# A nanobody against a UspA domain protein, swap by swap

The target was a UspA domain-containing protein from Actinomycetes: MAEEPALEGKIVVGVDGSEQSRQALRWAVRQAELTHAVVEAVMAWEPPFSGWGSAVPVGEEAHLAEVARRVLTENVGKVVGSAPPVDIRLRVGEGTPAWVLLAAAKEQASLLVVGHRGLGGLEGALLGSVGQYCVQHASCPVVVVRSSAD

The starting binder was a nanobody: QVQLVETGGGLVQTGGSLRLSCKASGRTDGIFLMGWFRQAPGKERDFVAKIGWSGIYKTYADSVKGRFTISRDNASNMVYLLMNNLKPEDTAVYYCAAKVYTGPDIDSPDIEEYWGQGTQVTVSS

Folding the sequences together gives this model.
Amino acid sequence: MAEEPALEGKIVVGVDGSEQSRQALRWAVRQAELTHAVVEAVMAWEPPFSGWGSAVPVGEEAHLAEVARRVLTENVGKVVGSAPPVDIRLRVGEGTPAWVLLAAAKEQASLLVVGHRGLGGLEGALLGSVGQYCVQHASCPVVVVRSSAD
Amino acid sequence: QVQLVETGGGLVQTGGSLRLSCKASGRTDGIFLMGWFRQAPGKERDFVAKIGWSGIYKTYADSVKGRFTISRDNASNMVYLLMNNLKPEDTAVYYCAAKVYTGPDIDSPDIEEYWGQGTQVTVSS
């Protein structure tokens, strides 16, 4: 029996290698199961030495993008293992976490999911700076996942 | 639009220290690079230091290595330049600058560049 694809939308989730971002991913996967959505797991990466009179070593940006993709793959594996229950798409982007997440969410995301901290957040802050910015500027609903929301 | 405002300039004796601050405001999510430049009278604007958004990648002009330290606080959108062991040749107007990713497409972002109005640093003999 052929299964029709789900058309319920895309859940964008920020992953930065922290346990907080893995909790956000776990929440996003559960939500995607319930709503028949796809998950887009997104990690930002930073090019070194860009701009203002410094040369970037040949191949360094491609290398850094590949490192980011590997780290993202590993973090997704820690959450869902080898048999994810939903379609999970991996995306890396050059830029700041907030800009990359907001731009990815503008591509018709139904939900943007971030961790409580870990995406540039301050120690002791209730909500990290990336999360605060996303809540204020996203064009879709935003979910902030607290560490105890397993 | 990003606005940059420098503070912390002033008059200081040779061997002294100053800390410059730059506050970024507006649409700051895409600021991926911030830096300091300086311009002495009759001279071109020269690079001093730059720092990436993570704080990991820092670069200094040879003339200031070991004396100046750049740092940033992304929660407050601040970048700092701690200037130690100041010399008369450090006298200049110091400008904060930022490079910003813009637009909705993370696969082909536009880049914009913004500058502050500058703050005067004068190092007397």

The site combined a target loop carrying E46, F49 and W52 with a stretch running from R91 into the helix around W99, plus Y133 on another helix. Several binder side chains gathered around the target's W52, while CDR1 reached toward Y133, CDR2 met E46 and CDR3 lay along the W99 helix.

Every structure and binding outcome here was computed, not measured. Numbering runs sequentially along each chain, without an antibody scheme. Each variant was built from and compared with the best design so far, called the reference.

## The W99 helix and its neighbors

The first variant combined D29S and I106L. Binder D29 had hydrogen-bonded to the target's T96 and Y133 and touched A98 and W99, while I106 rested against target R91, W99, V100 and A103. The pair was predicted to be harmless but no gain, so the reference stayed. L106 added target A104, and S29 kept the backbone bond to T96, but binder positions 27 and 29 both lost their bonds to Y133. These changes may have offset each other.

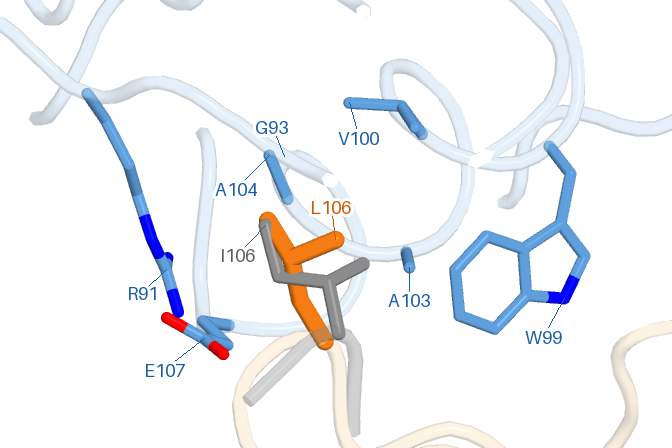
I106L among target R91, W99, V100, A103 and A104, with the old side chain gray, the new one orange and target residues blue. Only one of the repeated predictions is pictured each time, with dashes for its possible hydrogen bonds; some don't hold up in repeat predictions, and the text doesn't count them.

G30S and F32Y altered two CDR1 residues that only grazed the target around T96. The calculation disfavored them, and they were dropped. S30 now touched target W99, but binder D29 lost that contact and L33 lost target G51, suggesting that the added bulk shifted the loop.

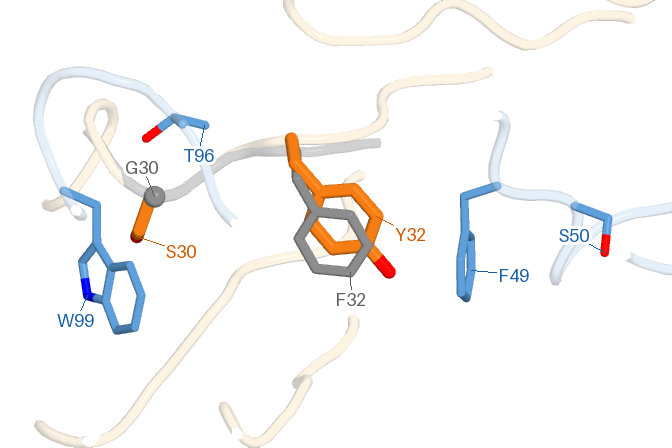
G30S and F32Y beside target F49, S50, T96 and W99.

Next came Y101F and P109R. Both old residues touched target W99, and Y101 also hydrogen-bonded to target E94. The variant was computed to be neutral and was not kept. F101 retained the ring's packing without the bond, while R109 formed a salt bridge to E94, perhaps compensating for the missing hydroxyl.

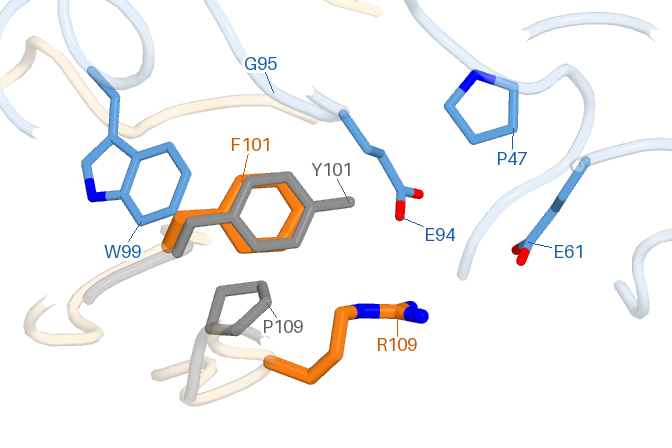
Y101F and P109R near target E94, G95 and W99.

D29S returned alongside Y57D, replacing the aspartate bonded to target Y133 and a tyrosine lying against target E46, P47 and P48. This was predicted to destabilize the complex greatly, and the reference stood. No reliable pose emerged. Since D29S had been tolerated earlier, suspicion fell on placing a negative charge near E46.

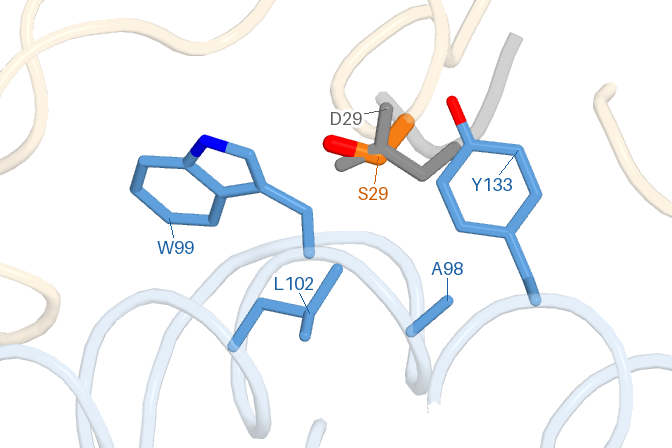
D29S with target A98, W99, L102 and Y133.

D29Y, P109F and E113M changed residues that contacted the target's Y133, W99 and W52, respectively. Together they were expected neither to help nor to hurt, and were left behind. Y29 reached target L102 and H137, and F109 added E94, but M113 lost the hydrogen bond to W52. Broader packing may have balanced lost polar contacts.

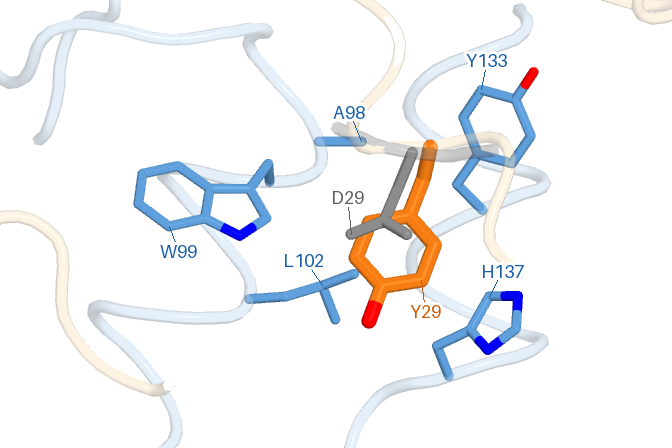
D29Y among target W99, L102, Y133 and H137.

## Between E46 and the helix

Another variant carried G30L, W53Y and Y101F. Binder G30 skimmed target T96 and W99, Y101 bonded to target E94, and W53 lay across target E46, G95, T96 and P97, hydrogen-bonding to the first two. The calculation strongly disfavored the set, which was discarded. Without a dependable pose the cause stayed open, although Y101F had been tolerated before.

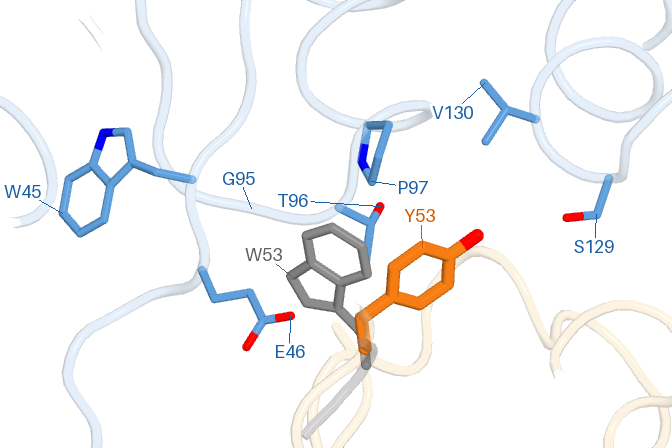
W53Y beside target E46, G95, T96 and P97.

A98Y and P109L enlarged two CDR3 residues, an alanine at the edge of target W52 and a proline against target W99. They were predicted to be very harmful and were not retained. The binder could not be placed with confidence. A tyrosine may have crowded the base of the loop, since position 109 had accepted other large residues.

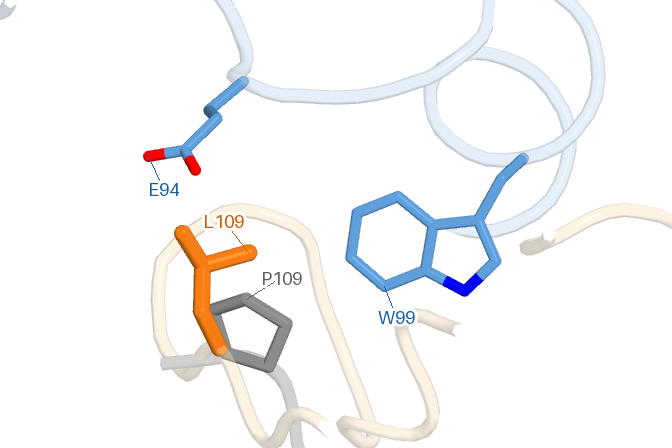
P109L near target E94 and W99.

G35Q and Y57W followed. Binder G35 lay just within reach of target W52, and Y57 covered target E46 through P48. The pair was computed to be highly unfavorable, leaving the reference unchanged. The pose was uncertain, though glutamine might not have fitted where only glycine had been.

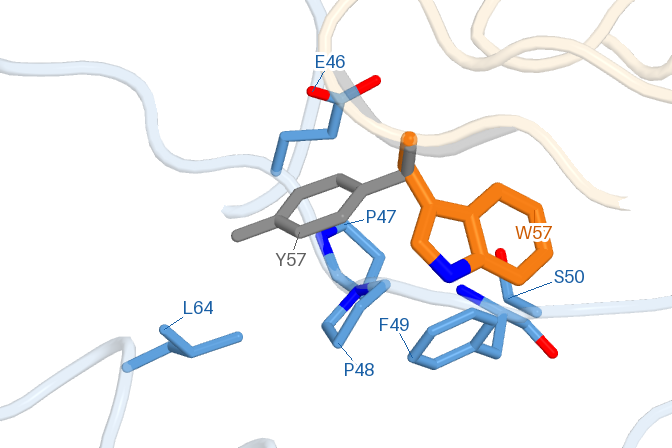
Y57W, laid onto the reference's pose, with target E46, P47, P48 and F49.

T59V and G103V changed a threonine with no consistent target partner and a glycine whose backbone bonded to target W99. These swaps were expected to hurt badly and were dropped. No trustworthy contacts were available. Branched valine restricts backbone shapes that glycine permits, so it may have distorted CDR3.

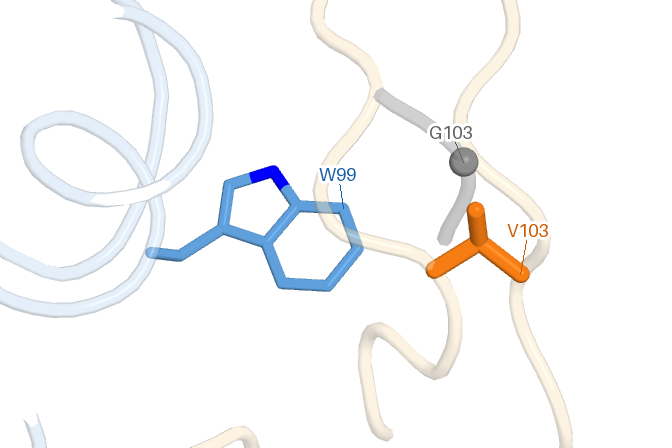
G103V next to target W99.

W53L came with D105F, replacing the ring spread over target G95 through P97 and an aspartate near the like-charged target E107. The variant was predicted to destabilize the complex severely and was set aside. It had no well-defined pose. Any relief of repulsion was apparently outweighed, plausibly by losing the tryptophan's broad surface.

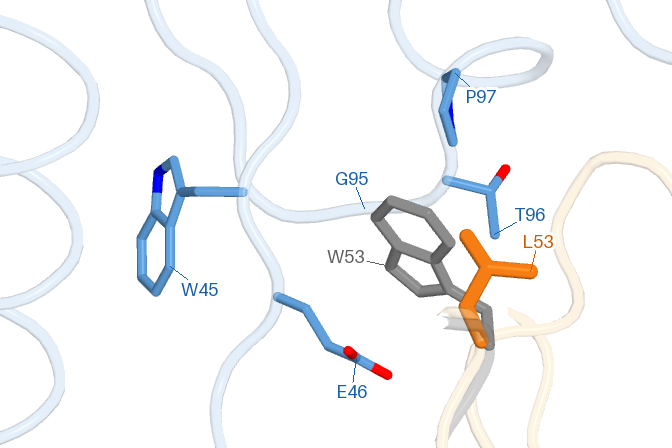
W53L, laid onto the reference's pose, with target E46, G95, T96 and P97.

## The F49 to W52 loop and the rim of the site

K50M was paired with P104M. Binder K50 touched target W52 and hydrogen-bonded to G51 and S54, while P104 only brushed target A103 and K106. The calculation favored this variant, and it became the reference. M50 lay along target F49 through W52, M104 met target L102, A103 and K106, and binder F32 and L33 picked up F49. Added nonpolar contact probably helped, though neither swap was tested alone.

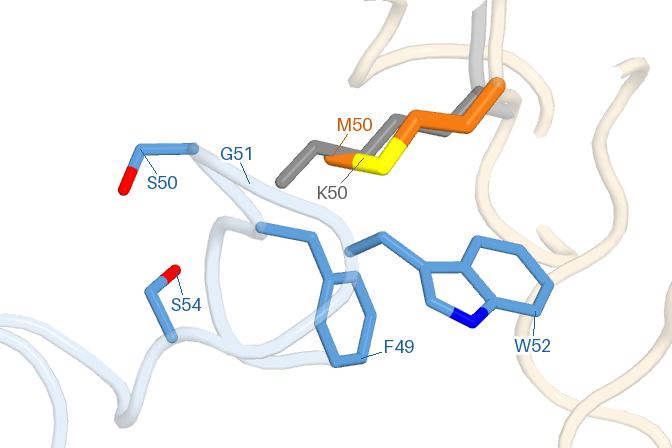
K50M beside target F49, S50, G51, W52 and S54.

On that background came D29A and F32I. The aspartate still bonded to target T96 and Y133, and the phenylalanine leaned on target F49. The pair was predicted to be helpful and was carried forward. A29 preserved the backbone bond to T96, while I32 touched target P47, F49, G95 and T96. The branched side chain seemed to suit this junction, even though binder W53 gave up its contacts with G95.

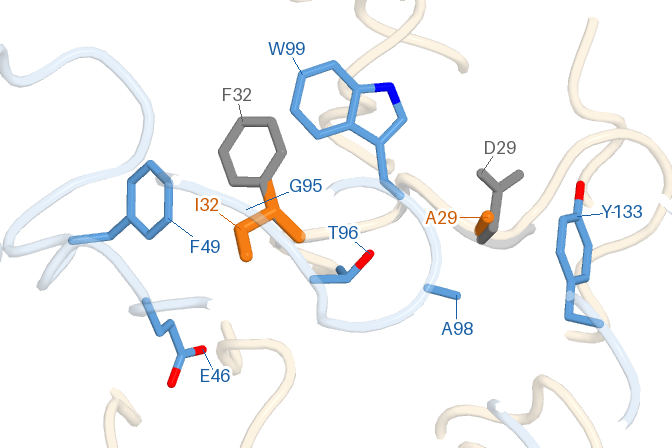
D29A and F32I among target F49, G95, T96, W99 and Y133.

G30A and E113Y replaced a glycine lightly touching target T96 and W99 and a glutamate hydrogen-bonded to target W52. They were computed to be very unfavorable and were not adopted. Y113 touched W52 without bonding, binder A29 lost target A98 and W99, and binder T28 lost its bond to target Y133. An earlier variant had tolerated losing the W52 bond, so tyrosine's bulk or a displaced CDR1 seemed likelier causes.

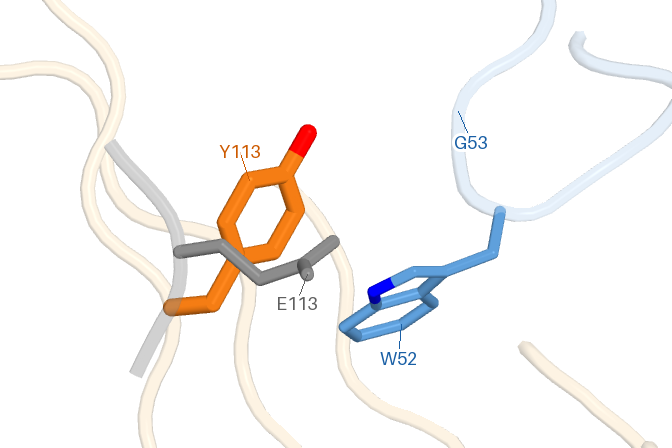
E113Y with target W52 and G53.

In the variant with T28S and D105T, the old threonine had bonded through its backbone to target Y133, and the aspartate had sat near target E107. The swaps were expected to hurt greatly, so the reference held. No credible pose was found, and the earlier contacts did not explain so large an effect.

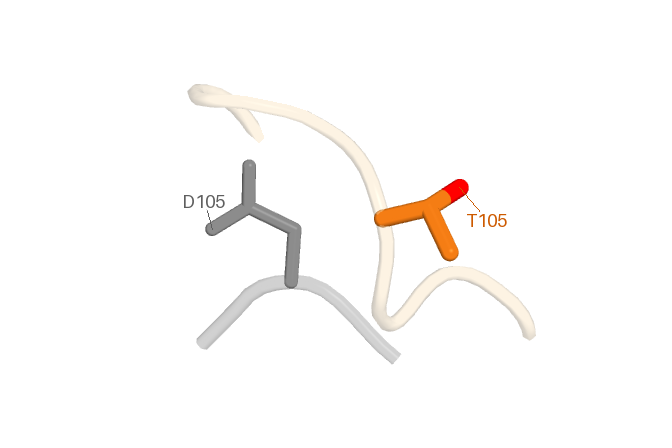
D105T, laid onto the reference's pose, with no target residue close enough to draw.

I31T, M50K and Y57R came together. Binder I31 grazed target T96, M50 lined target F49 through W52, and Y57 rested on target E46 through P48. The trio was predicted to stabilize the complex and became the reference. The restored lysine bonded to the target backbone at F49, G51 and W52, and also to S54. T31 and R57 made only faint contact, though arginine's charge may have complemented E46. With all three changing at once, this did not establish lysine's superiority over methionine.

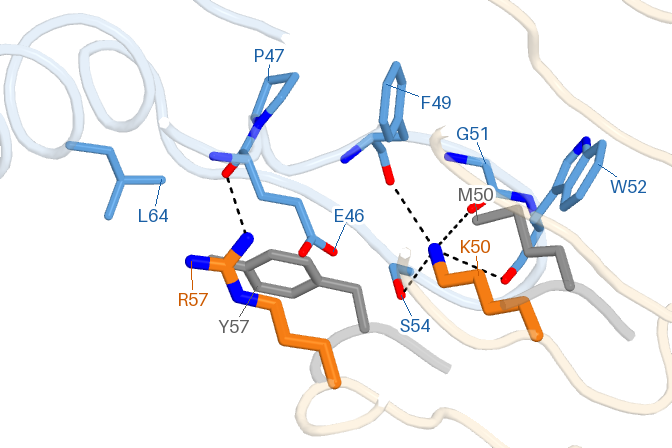
M50K and Y57R near target E46, F49, G51, W52 and S54.

## Around E94 and W52

Y101F and D107S altered the binder's hydrogen bond partner for target E94 and its salt bridge partner for target R91. The calculation disfavored the pair, and it was dropped. F101 kept its packing without the bond, and S107 scarcely reached R91. Losing the salt bridge was a plausible cause, but this time there was also no R109 to compensate at E94.

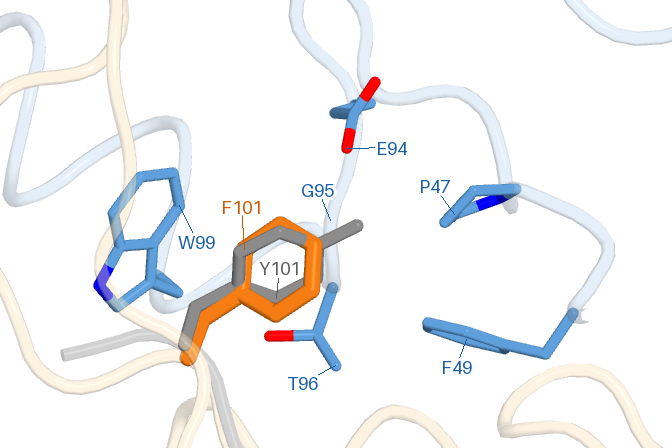
Y101F among target F49, E94, G95 and W99.

L33H and G35D changed a leucine nestled against target F49 and W52 and a glycine at the fringe of W52. They were predicted to be severely harmful and were discarded. The pose was unresolved, but polar or charged groups would probably be costly to bury beside those aromatic rings.

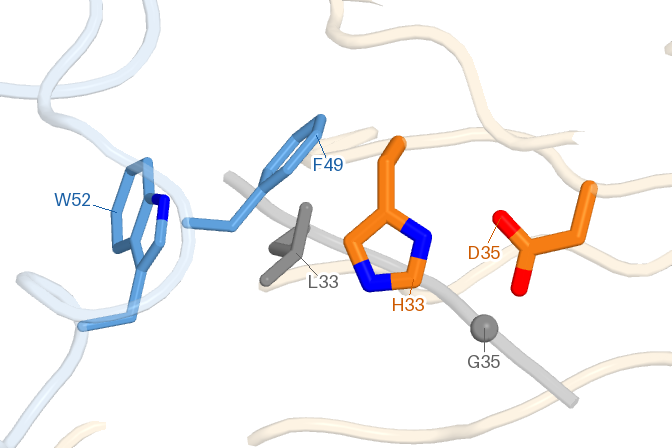
L33H and G35D beside target F49 and W52.

R57T and Y101G replaced an arginine hovering near target E46 and the tyrosine lying on target E94, G95 and W99. The variant was computed to be highly unfavorable and was not kept. T57 gained a hydrogen bond to E46, but G101 retained only a trace of contact with W99. Removing the ring likely left a gap that the new bond could not repay.

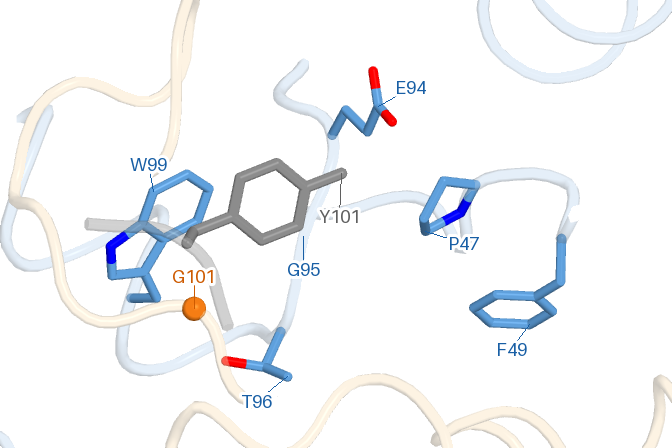
Y101G with target F49, E94, G95, T96 and W99.

## The whole interface

The best design carried D29A, I31T, F32I, Y57R and P104M, and the calculation favored it over the start by a wide margin: QVQLVETGGGLVQTGGSLRLSCKASGRTAGTILMGWFRQAPGKERDFVAKIGWSGIRKTYADSVKGRFTISRDNASNMVYLLMNNLKPEDTAVYYCAAKVYTGMDIDSPDIEEYWGQGTQVTVSS

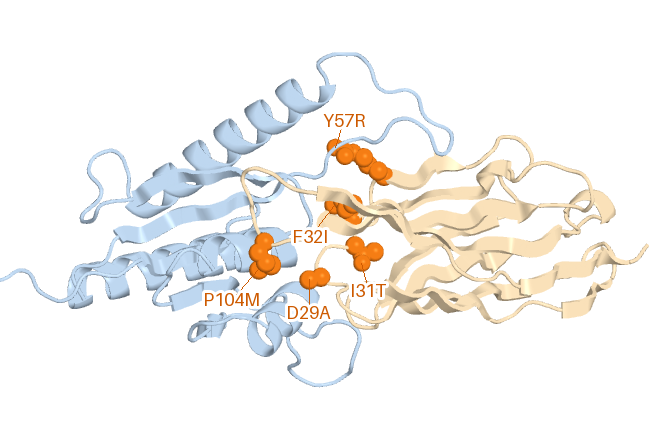
The final complex, with the target pale blue, the binder pale orange and side chains that differ from the start as orange spheres.

The predictions favored a binder that surrounded the target's F49 and W52 with nonpolar side chains, including I32, L33, F37 and F47, supported by hydrogen bonds from K50 and E113. They favored tryptophan at binder position 53 over target T96 and P97, and an aromatic ring at 101 against target E94 and W99. Along the target helix, the preferred design kept glycine at 103 and hydrophobic residues at 104 and 106, with D107 pairing with target R91. Binder position 29 accepted varied side chains, probably because its bond to target T96 used the backbone.

The choices to avoid, all inferred from combined swaps, were enlarging the binder's glycines at 30, 35 and 103 or its alanine at 98, shrinking W53, stripping the ring from 101, burying polar groups at 33 and 35, and putting an acid at 57 beside the target's E46.